The starting design is an antibody Fv that sits across the strands of its target and reaches over to a neighbouring helix and loop. The target is an integrase DNA-binding domain-containing protein from Sphingobium, or possibly one domain of it. Every structure and outcome here is computed, and nothing has been measured.

Target sequence: MPLKELEVRYATKRSKDYKLADGQGLYLLVRPTGSRLWRMKYRFDGEEKLLSFGRYPEVTLAQARLRRAEAKLALARGEDPGPKAAAPIVSFEVAAQA

Starting design: VH: QVQLVQSGAEVKKPGASVKVSCKASGYTFKDYNMHWVRQAPGQGLEWMGWISMSNGKTNYAQKVQGRVTMTADTSTSTAYMDLRSLRSDDTAVYYCARLTTTDEVYVWGQGTTVTVSS VL: DIVMTQTPLSLSVTPGQPASISCKSSQSLSGRFGNAYLYWYLQKPGQPPQLLIYETSFREGGVPDRFSGSGSGTDFTLKISRVEAEDVGIYYCMQSTYSSYTFGQGTKVEIK

Here is the predicted structure of the unmutated complex.
């Protein structure tokens, strides 16, 4: 089930890490320090990978969902949303000659 | 308990090949990639590449591209790294590891010493 | 490949005193969403490396709070607020922002 704002706001620390899922790979990681971190599990080209979207409350639930949507759009285009690695249509050698 | 257990030490001559195994336990092997990292005597860590367990895709460091093959056997939960055309500067401890992961488990094998001729 | 440069390469520390290790990358390590995928490992004598810090500043479970990571872009720092005998070993930074993962050269920390 998708998270509600109150669940995020009142997610209190425990002795170990725990996760509150929002769906489509997005979850809030709650650390024993009380830090609440937005994370997204995804697969790219078979590799299981993880994105970090930032810390609640600086990144709100709505903002985390927007970042998930951006990541999913990149995946739909065949791009890895994690690194800034280039996936150019035009190769370096071709660009250098132009 | 997540564990990566590697095959034993190897002594090889230049030009030969070596195949190091890494048996995984304590997690669902096919769900997570396996990385390989080596360390020459007295030197730092060098990333060699990864293999995806879900589709067999690999990504190799440029320095070993063309000489390395990474494979896996999901039925035995074992990853393999095969390094060919060995040179003396391939003498190193070879590690399998889960370096980046979504289950927050970061574990290394115990290492496999490969010595190329002397 | 991205070059990771650590300074100093060796550090002798009086027990109880702070230590600081720099890691500089040849390109920004910021990912698409601004977070840097920069990791710190400790390799104790005779052991495989162990993770201390993931994604610049987050401590792995069981890592004492005397370890802290910071930085952004190309400049990153690991600090040990009070060095203890168990902290002896070689510290490595590693980046996974780019497709070819790379380690720094290592910083040996010793007790004097």
């Amino acid at each position: 089930m998708p998270l509600k704002e109150l669940e995020v706001r009142y997610a209190t620390k425990r002795s170990k890490d725990y996760k509150l899922a929002d769906g489509q790979g997005l979850y809030l990681l709650v650390r024993p320090t009380g830090s609440r971190l937005w994370r997204m599990k995804y697969r790219f080209d078979g590799e299981e990978k993880l994105l970090s979207f930032g810390r609640y409350p600086e990144v709100t639930l709505a903002q985390a969902r927007l970042r998930r949507a951006e990541a999913k759009l990149a995946l739909a285009r065949g791009e890895d949303p994690g690194p800034k690695a280039a996936a150019p249509i035009v190769s370096f050698e071709v660009a250098a000659q132009a | 308990q997540v564990q990566l257990v590697q095959s034993g030490a190897e002594v090889k001559k230049p030009g030969a090949s070596v195949k190091v195994s890494c048996k995984a336990s304590g997690y669902t092997f096919k769900d997570y990639n396996m990385h390989w990292v080596r360390q020459a005597p007295g030197q730092g860590l060098e990333w060699m590449g990864w293999i995806s367990m879900s589709n067999g895709k690999t990504n190799y460091a440029q320095k070993v591209q063309g000489r390395v093959t990474m494979t896996a056997d999901t039925s035995t939960s074992t990853a393999y790294m095969d390094l060919r055309s060995l040179r003396s500067d391939d003498t190193a401890v070879y590690y399998c590891a889960r370096l980046t992961t979504t289950d927050e488990v970061y574990v290394w094998g115990q290492g496999t010493t490969v010595t190329v001729s002397s | 490949d991205i070059v990771m440069t650590q300074t100093p390469l060796s550090l002798s520390v009086t027990p109880g005193q702070p230590a600081s290790i720099s890691c500089k990358s040849s390109q920004s390590l910021s990912g698409r969403f601004g977070n840097a995928y920069l990791y710190w490992y400790l390799q104790k004598p005779g052991q495989p490396p162990q993770l201390l810090i993931y994604e610049t500043s987050f401590r792995e479970g069981g890592v004492p709070d005397r370890f802290s990571g910071s930085g952004s872009g190309t400049d990153f720092t690991l600090k040990i607020s009070r060095v203890e005998a168990e902290d002896v070993g070689i510290y490595y930074c590693m980046q996974s922002t780019y497709s070819s993962y790379t380690f720094g050269q290592g910083t040996k920390v010793e007790i004097k």

HC and LC mark the binder's heavy and light chains, each numbered sequentially. HC Asn33 and Trp50 rest against target Glu47, while HC Glu104 and LC Glu55 form salt bridges with target Arg39. LC Phe33 nestles between strand and helix, and LC Arg32 hydrogen-bonds to the target's loop backbone from Asp80 to Gly82. Each mutant is built on the best design so far, the incumbent, and compared with it.

## Across the interface

How does a mutant combining HC p.Asn33Ser and p.Thr102Glu with LC p.Phe33Tyr and p.Thr97Ser fare? It is predicted to fare worse, so the start stays. HC Ser33 and Glu102 only graze strand residues that their predecessors lie against. LC Tyr33 gains a hydrogen bond to target Glu70 but leaves Leu51 and Ala71. Looser packing may be the cost, though no single mutation can be blamed.

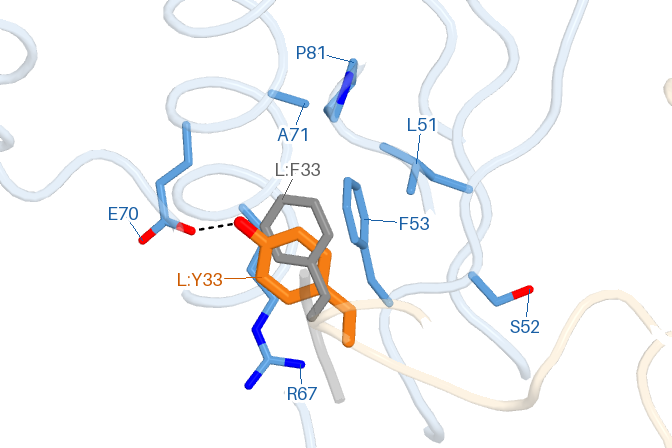
LC p.Phe33Tyr, old side chain gray and new orange, with target Leu51, Phe53, Arg67 and Glu70 in blue. Each close-up shows one of several predicted models, with close polar atoms joined by dashes; the description keeps to bonds found in a majority of the models.

## A glycine and a hydroxyl

Would HC p.Thr101Gly with LC p.Phe33Tyr compromise the binder's hold? Probably not: the predicted hold is about the same, and neither is kept. This time LC Tyr33 bonds to target Glu70 while staying against Leu51, and HC position 101 remains marginal. The extra hydroxyl seems tolerable, at least in this pairing.

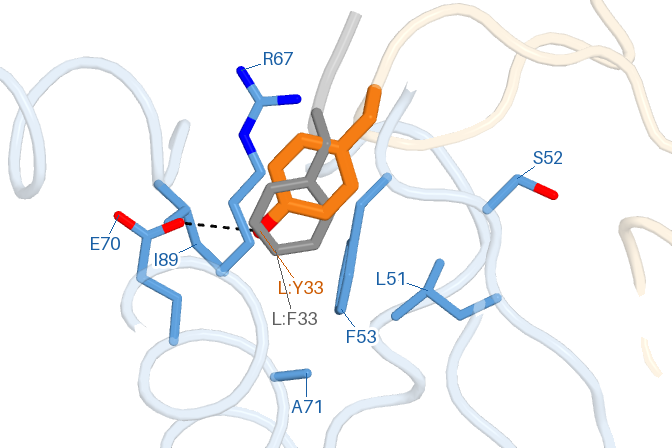
LC p.Phe33Tyr among target Leu51, Phe53, Arg67 and Glu70.

## Isoleucine beside a proline

Does LC p.Thr97Ile enhance affinity? Yes, predicted affinity rises, and this becomes the incumbent. Both side chains touch target Pro83, but the wholly nonpolar isoleucine plausibly suits that ring better. LC Tyr37 and Tyr98 also gain hydrogen bonds to the nearby target backbone, although LC Glu55 loses its bridge to target Arg39.

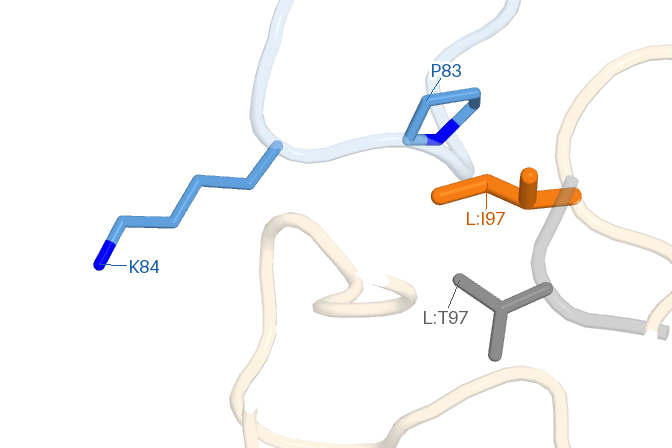
LC p.Thr97Ile beside target Pro83 and Lys84.

## A ring at the same spot

How does LC p.Ile97Phe compare with the incumbent? It is predicted to do worse, so isoleucine stays. Phenylalanine still meets target Pro83, but LC Ser30 loses its packing and backbone hydrogen bond with target Lys84. The larger ring may disturb how this loop is seated.

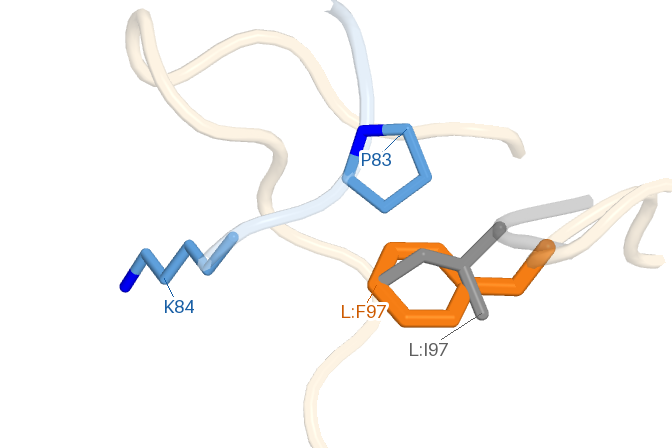
LC p.Ile97Phe beside target Pro83 and Lys84.

## Histidine in CDR-H3

Is HC p.Thr102His likely to loosen the hold? No, the modelled hold hardly changes, and the incumbent stays. Threonine bonds to target Glu48 and lies against Lys49, whereas histidine bonds to target Arg39. One polar contact may be standing in for another.

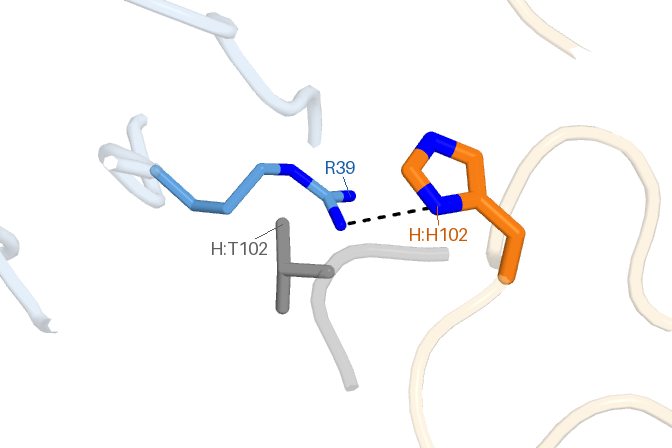
HC p.Thr102His near target Arg39, with the old binder laid onto the new pose.

## Mutations in CDR-H1, H2 and L1

Do HC p.Tyr32Gln, p.Met34Ile and p.Ser52Asn with LC p.Arg32Tyr improve affinity? No, predicted affinity falls sharply. HC Gln32 retreats from target Glu48, HC Asn52 lacks serine's bond to target Gly46, and LC Tyr32 trades bonds to the target backbone for packing against Ala74 and Pro81. The binder shifts, taking HC Asn33 and Trp50 off target Glu47. These losses probably add up, but their shares are unknown.

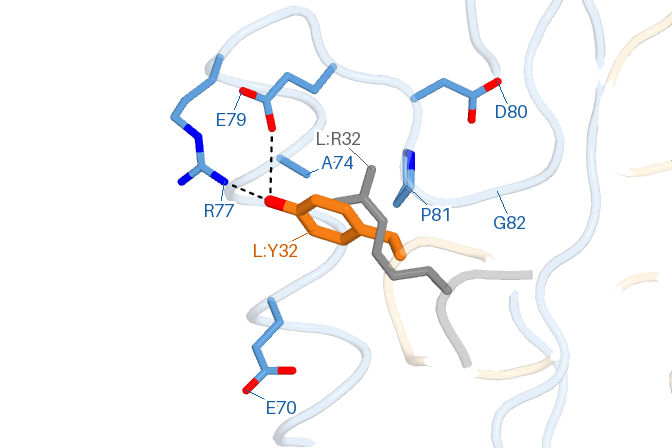
LC p.Arg32Tyr near target Ala74, Asp80, Pro81 and Gly82.

## Added positive charges

How does HC p.Asn33Arg with LC p.Phe33Lys fare? Far worse in the prediction, which cannot place the binder reliably. In the incumbent, LC Phe33 fits against target Leu51, Phe53 and Arg67. Lysine would bring charge to that partly nonpolar patch, a plausible mismatch, though replacing HC Asn33 beside target Glu47 could matter too.

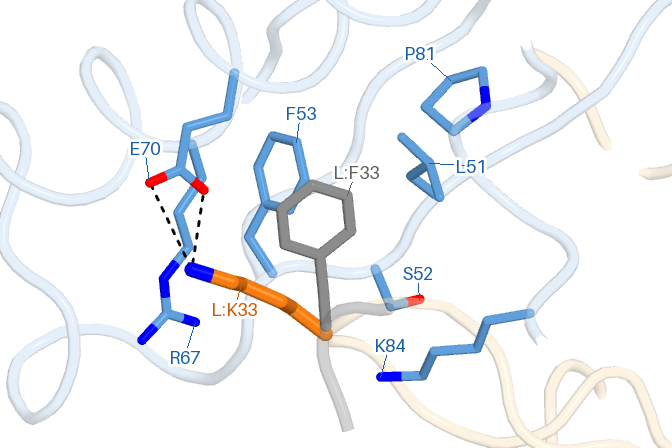
LC p.Phe33Lys with target Leu51, Phe53, Arg67 and Glu70.

## Tryptophans and basic residues

Would HC p.Thr102Arg with LC p.Ser30Trp, p.Arg59Lys and p.Glu60Trp weaken the hold? Unlikely: it is computed to be about equal, and none is carried forward. HC Arg102 forms a salt bridge with target Glu48 but approaches the like-charged Arg43, effects that may cancel. LC Trp30 preserves the backbone bond to target Lys84. The backbone of LC Lys59 bonds to target Arg31, while LC Trp60 finds no lasting partner.

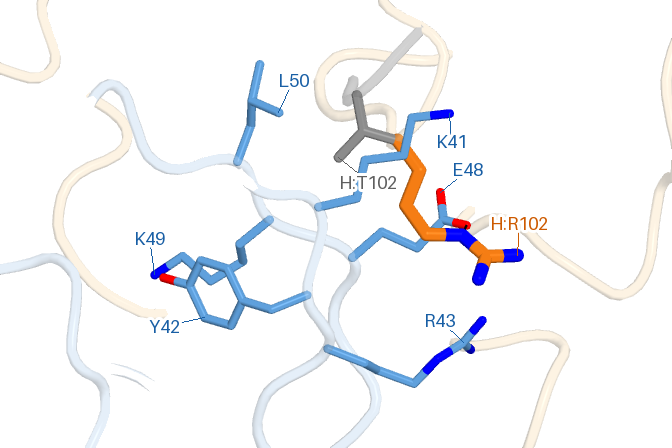
HC p.Thr102Arg among target Lys41, Arg43 and Glu48.

## CDR-H2 and CDR-L2 together

Does HC p.Ser54Glu with LC p.Phe58Asn raise affinity? Yes, according to the prediction, and both enter the incumbent. Serine only brushes target Arg43, whereas the longer, acidic HC Glu54 lies along it and forms a salt bridge. LC Asn58 gives up phenylalanine's contact with target Leu37. Reaching Arg43 is an appealing explanation, but neither mutation is tested alone.

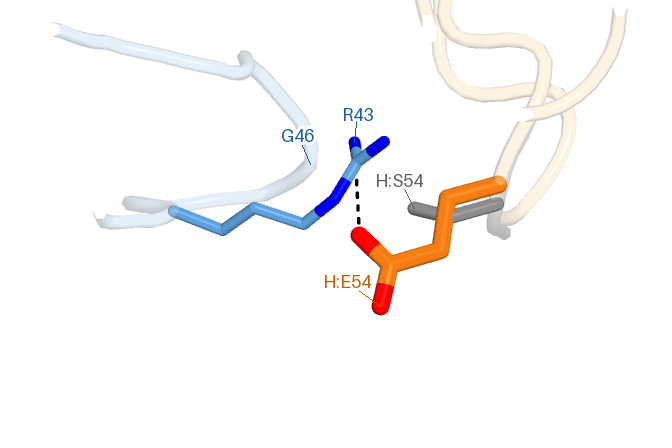
HC p.Ser54Glu beside target Arg43 and Gly46.

## Varying the glutamates

How does HC p.Glu54His with HC p.Glu104Asp compare? It is predicted to fare about equally, so both glutamates stay. HC His54 rests against target Arg43 without a salt bridge, suggesting that this bridge is dispensable. HC Asp104 keeps the pairing with target Arg39, although HC Asp103 loses its own with target Lys19.

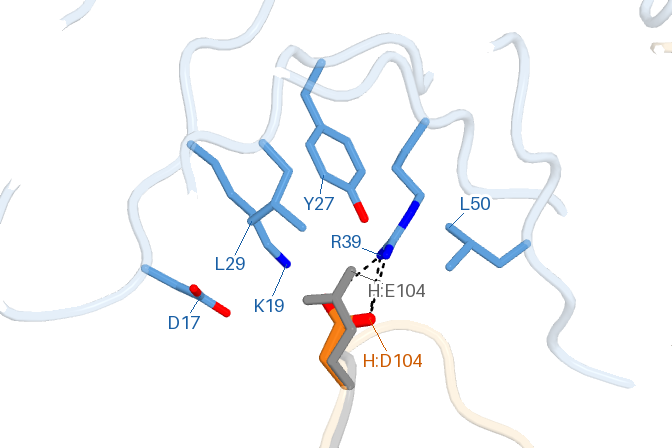
HC p.Glu104Asp near target Lys19, Tyr27 and Arg39.

## A small polar swap

Would HC p.Asn55Thr compromise the hold? Probably not: the expected hold is unchanged, as is the incumbent. Both residues merely skim target Gly46, so there seems little to gain or lose.

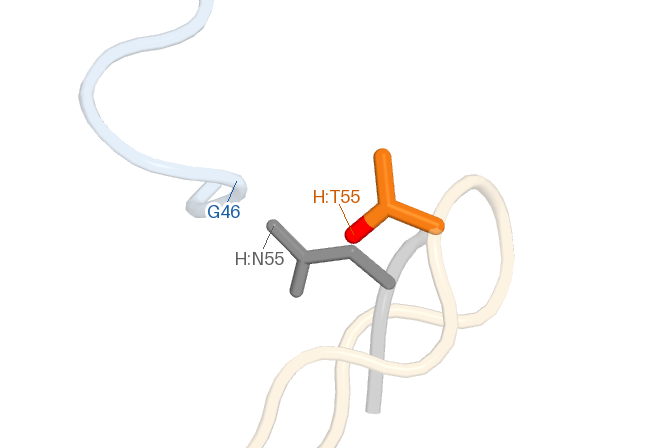
HC p.Asn55Thr beside target Gly46.

## CDR-H2 and a charge reversal

Do HC p.Ser52Gln, p.Glu54Gln and p.Lys57Tyr with LC p.Arg32Glu enhance affinity? No, predicted affinity is greatly diminished, and no dependable pose emerges. The mutant removes the charges that pair with target Arg43 and Asp45. LC Glu32 also cannot donate arginine's side-chain hydrogen bonds to the target backbone. Any of these could contribute.

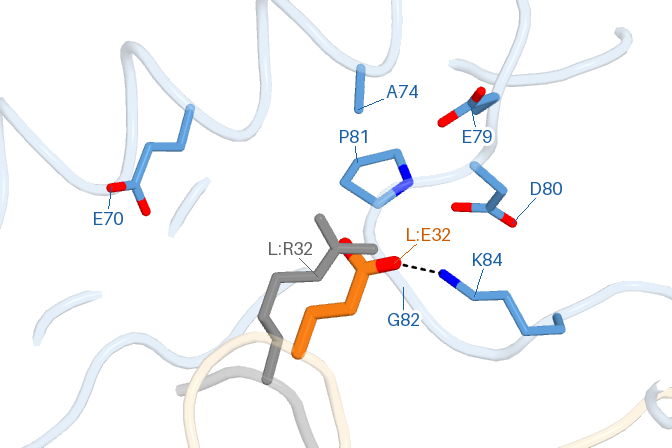
LC p.Arg32Glu with target Glu70, Glu79, Asp80 and Pro81.

## Moving an arginine along

How does HC p.Lys30Thr fare alongside LC p.Arg32Ser, p.Phe33Arg and p.Tyr98His? The predicted result is far worse. LC Arg33 pairs with target Glu70, but loses Leu51 and sits near the positive Arg67. LC Ser32 drops the bond to target Asp80, and LC His98 the bond to target Ala85. A charge replacing LC Phe33 is again suspect, though again not isolated.

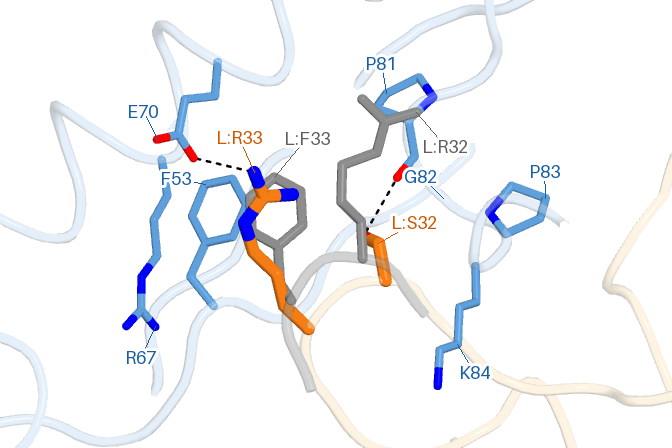
LC p.Arg32Ser and p.Phe33Arg near target Phe53, Arg67, Glu70 and Pro81.

## More bulk in CDR-L1

Would LC p.Ser30Thr with LC p.Gly31Tyr loosen the hold? Yes, the modelled hold weakens greatly. LC Thr30 keeps serine's contacts, and LC Tyr31 adds packing against target Leu51, Ser52 and Gly82. Elsewhere, bonds are both gained and lost, with those to target Lys19 and Ala85 among the losses. The contacts do not explain so large a drop; perhaps the loop needs glycine's flexibility.

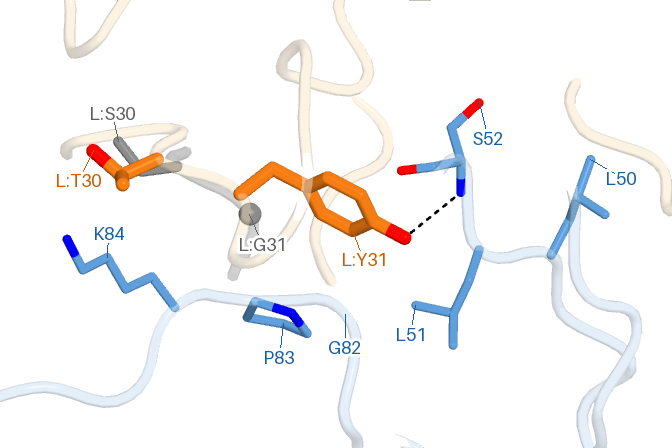
LC p.Gly31Tyr and p.Ser30Thr near target Leu51, Ser52, Gly82 and Lys84.

## Glycine, proline and company

Do HC p.Ser52Gly, p.Asn55Thr and p.Thr100Pro with LC p.Ser96Lys improve affinity? Yes, predicted affinity is enhanced, and all four join the incumbent. Their own contacts hardly say why: HC Gly52 loses the bond to target Gly46, HC Pro100 just brushes target Leu50, and LC Lys96 approaches the like-charged target Lys49.

Elsewhere, HC Asp31 and Tyr32 engage target Lys41 and HC Asn33 bonds to the backbone of target Glu48, while HC Glu54 loses its salt bridge. The loops may be settling differently, with no one mutation clearly responsible.

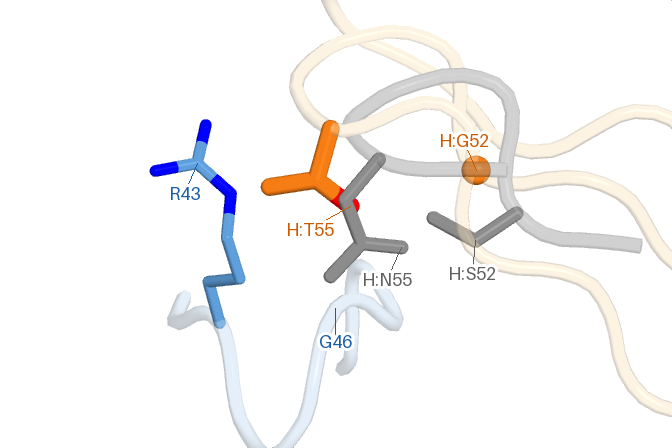
HC p.Ser52Gly and p.Asn55Thr near target Arg43 and Gly46.

## Tyrosine on its own

How does LC p.Arg32Tyr fare by itself? About equally in the prediction, so arginine stays. Tyrosine replaces a salt bridge to target Glu70 with a hydrogen bond and loses Pro81, but keeps the backbone bond to Gly82. The earlier steep drop involving this mutation may therefore reflect its companions or the different background.

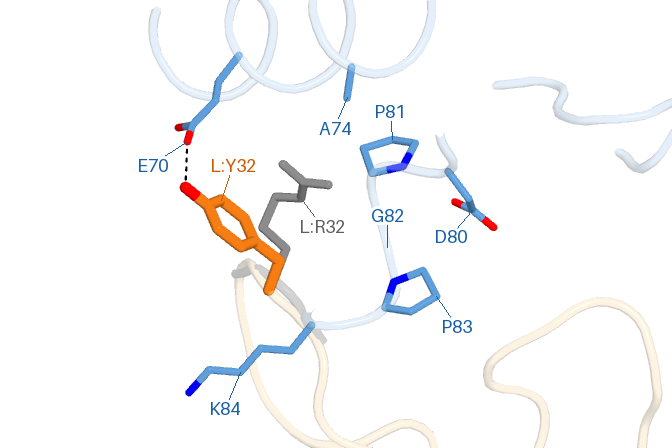
LC p.Arg32Tyr near target Glu70, Pro81 and Gly82.

## Glycine in CDR-L2

Is LC p.Glu60Gly likely to compromise the hold? Yes, the predicted hold weakens, and glutamate stays. LC Glu60 now forms a salt bridge with target Arg31, which glycine cannot replace. When the earlier mutant tolerated tryptophan here, that bridge had not formed, which may explain the difference.

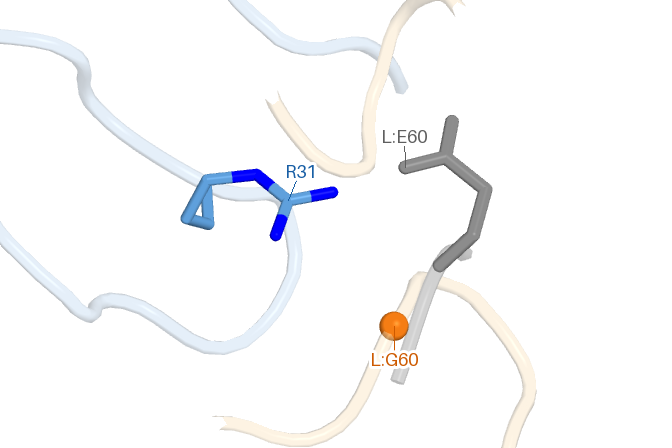
LC p.Glu60Gly beside target Arg31.

## Exchanging acids and tyrosines

Do HC p.Glu54Tyr and p.Glu104Arg with LC p.Ser30Tyr and p.Tyr37Ser enhance affinity? No, computed affinity drops steeply, and the binder's placement becomes uncertain. HC Glu104 bridges target Lys19 and Arg39 in the incumbent, so arginine would probably be repelled. Losing the bond from LC Tyr37 to target Gly82 may also count.

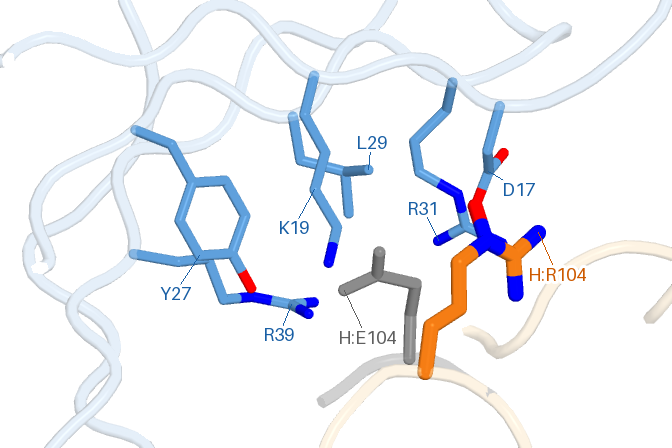
HC p.Glu104Arg with target Lys19, Tyr27, Leu29 and Arg39.

## What the target wants

The best design carries HC p.Ser52Gly, p.Ser54Glu, p.Asn55Thr and p.Thr100Pro with LC p.Phe58Asn, p.Ser96Lys and p.Thr97Ile. It is predicted to bind far better than the start, with a confidently modelled interface.

Final design: VH: QVQLVQSGAEVKKPGASVKVSCKASGYTFKDYNMHWVRQAPGQGLEWMGWIGMETGKTNYAQKVQGRVTMTADTSTSTAYMDLRSLRSDDTAVYYCARLPTTDEVYVWGQGTTVTVSS VL: DIVMTQTPLSLSVTPGQPASISCKSSQSLSGRFGNAYLYWYLQKPGQPPQLLIYETSNREGGVPDRFSGSGSGTDFTLKISRVEAEDVGIYYCMQKIYSSYTFGQGTKVEIK

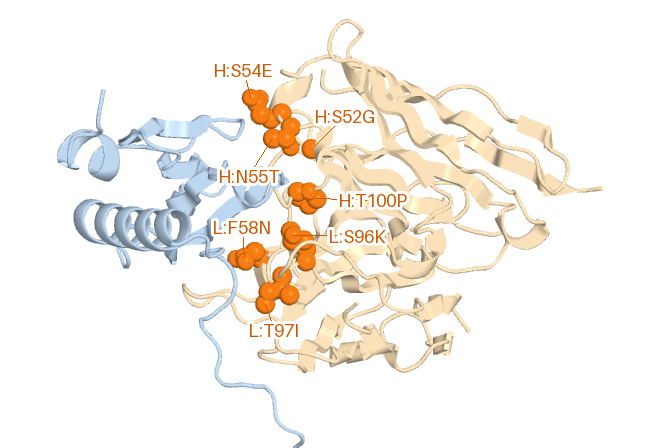
The whole final complex, target pale blue and binder pale orange, with side chains that differ from the start as orange spheres.

Along the target's strands, the predictions favor acids facing basic residues: HC Asp103 at target Lys19, glutamate or aspartate at HC 104 by target Arg39, and LC Glu60 at target Arg31. Only the last is tested alone. HC Asp31, Tyr32, Asn33 and Trp50 cover target Lys41, Glu47 and Glu48, while HC positions 54, 55 and 102 accept some variety.

At the helix and loop, they favor an aromatic ring at LC 33 against target Leu51 and Phe53, and isoleucine over threonine or phenylalanine at LC 97 against target Pro83. LC Ser30, Arg32 and Tyr37 hydrogen-bond to the loop's backbone, and tyrosine can also serve at LC 32.

The changes to avoid, on the less certain evidence of combined mutations, are a positive charge at LC 33 or HC 104, an acid at LC 32, and bulk in place of LC Gly31.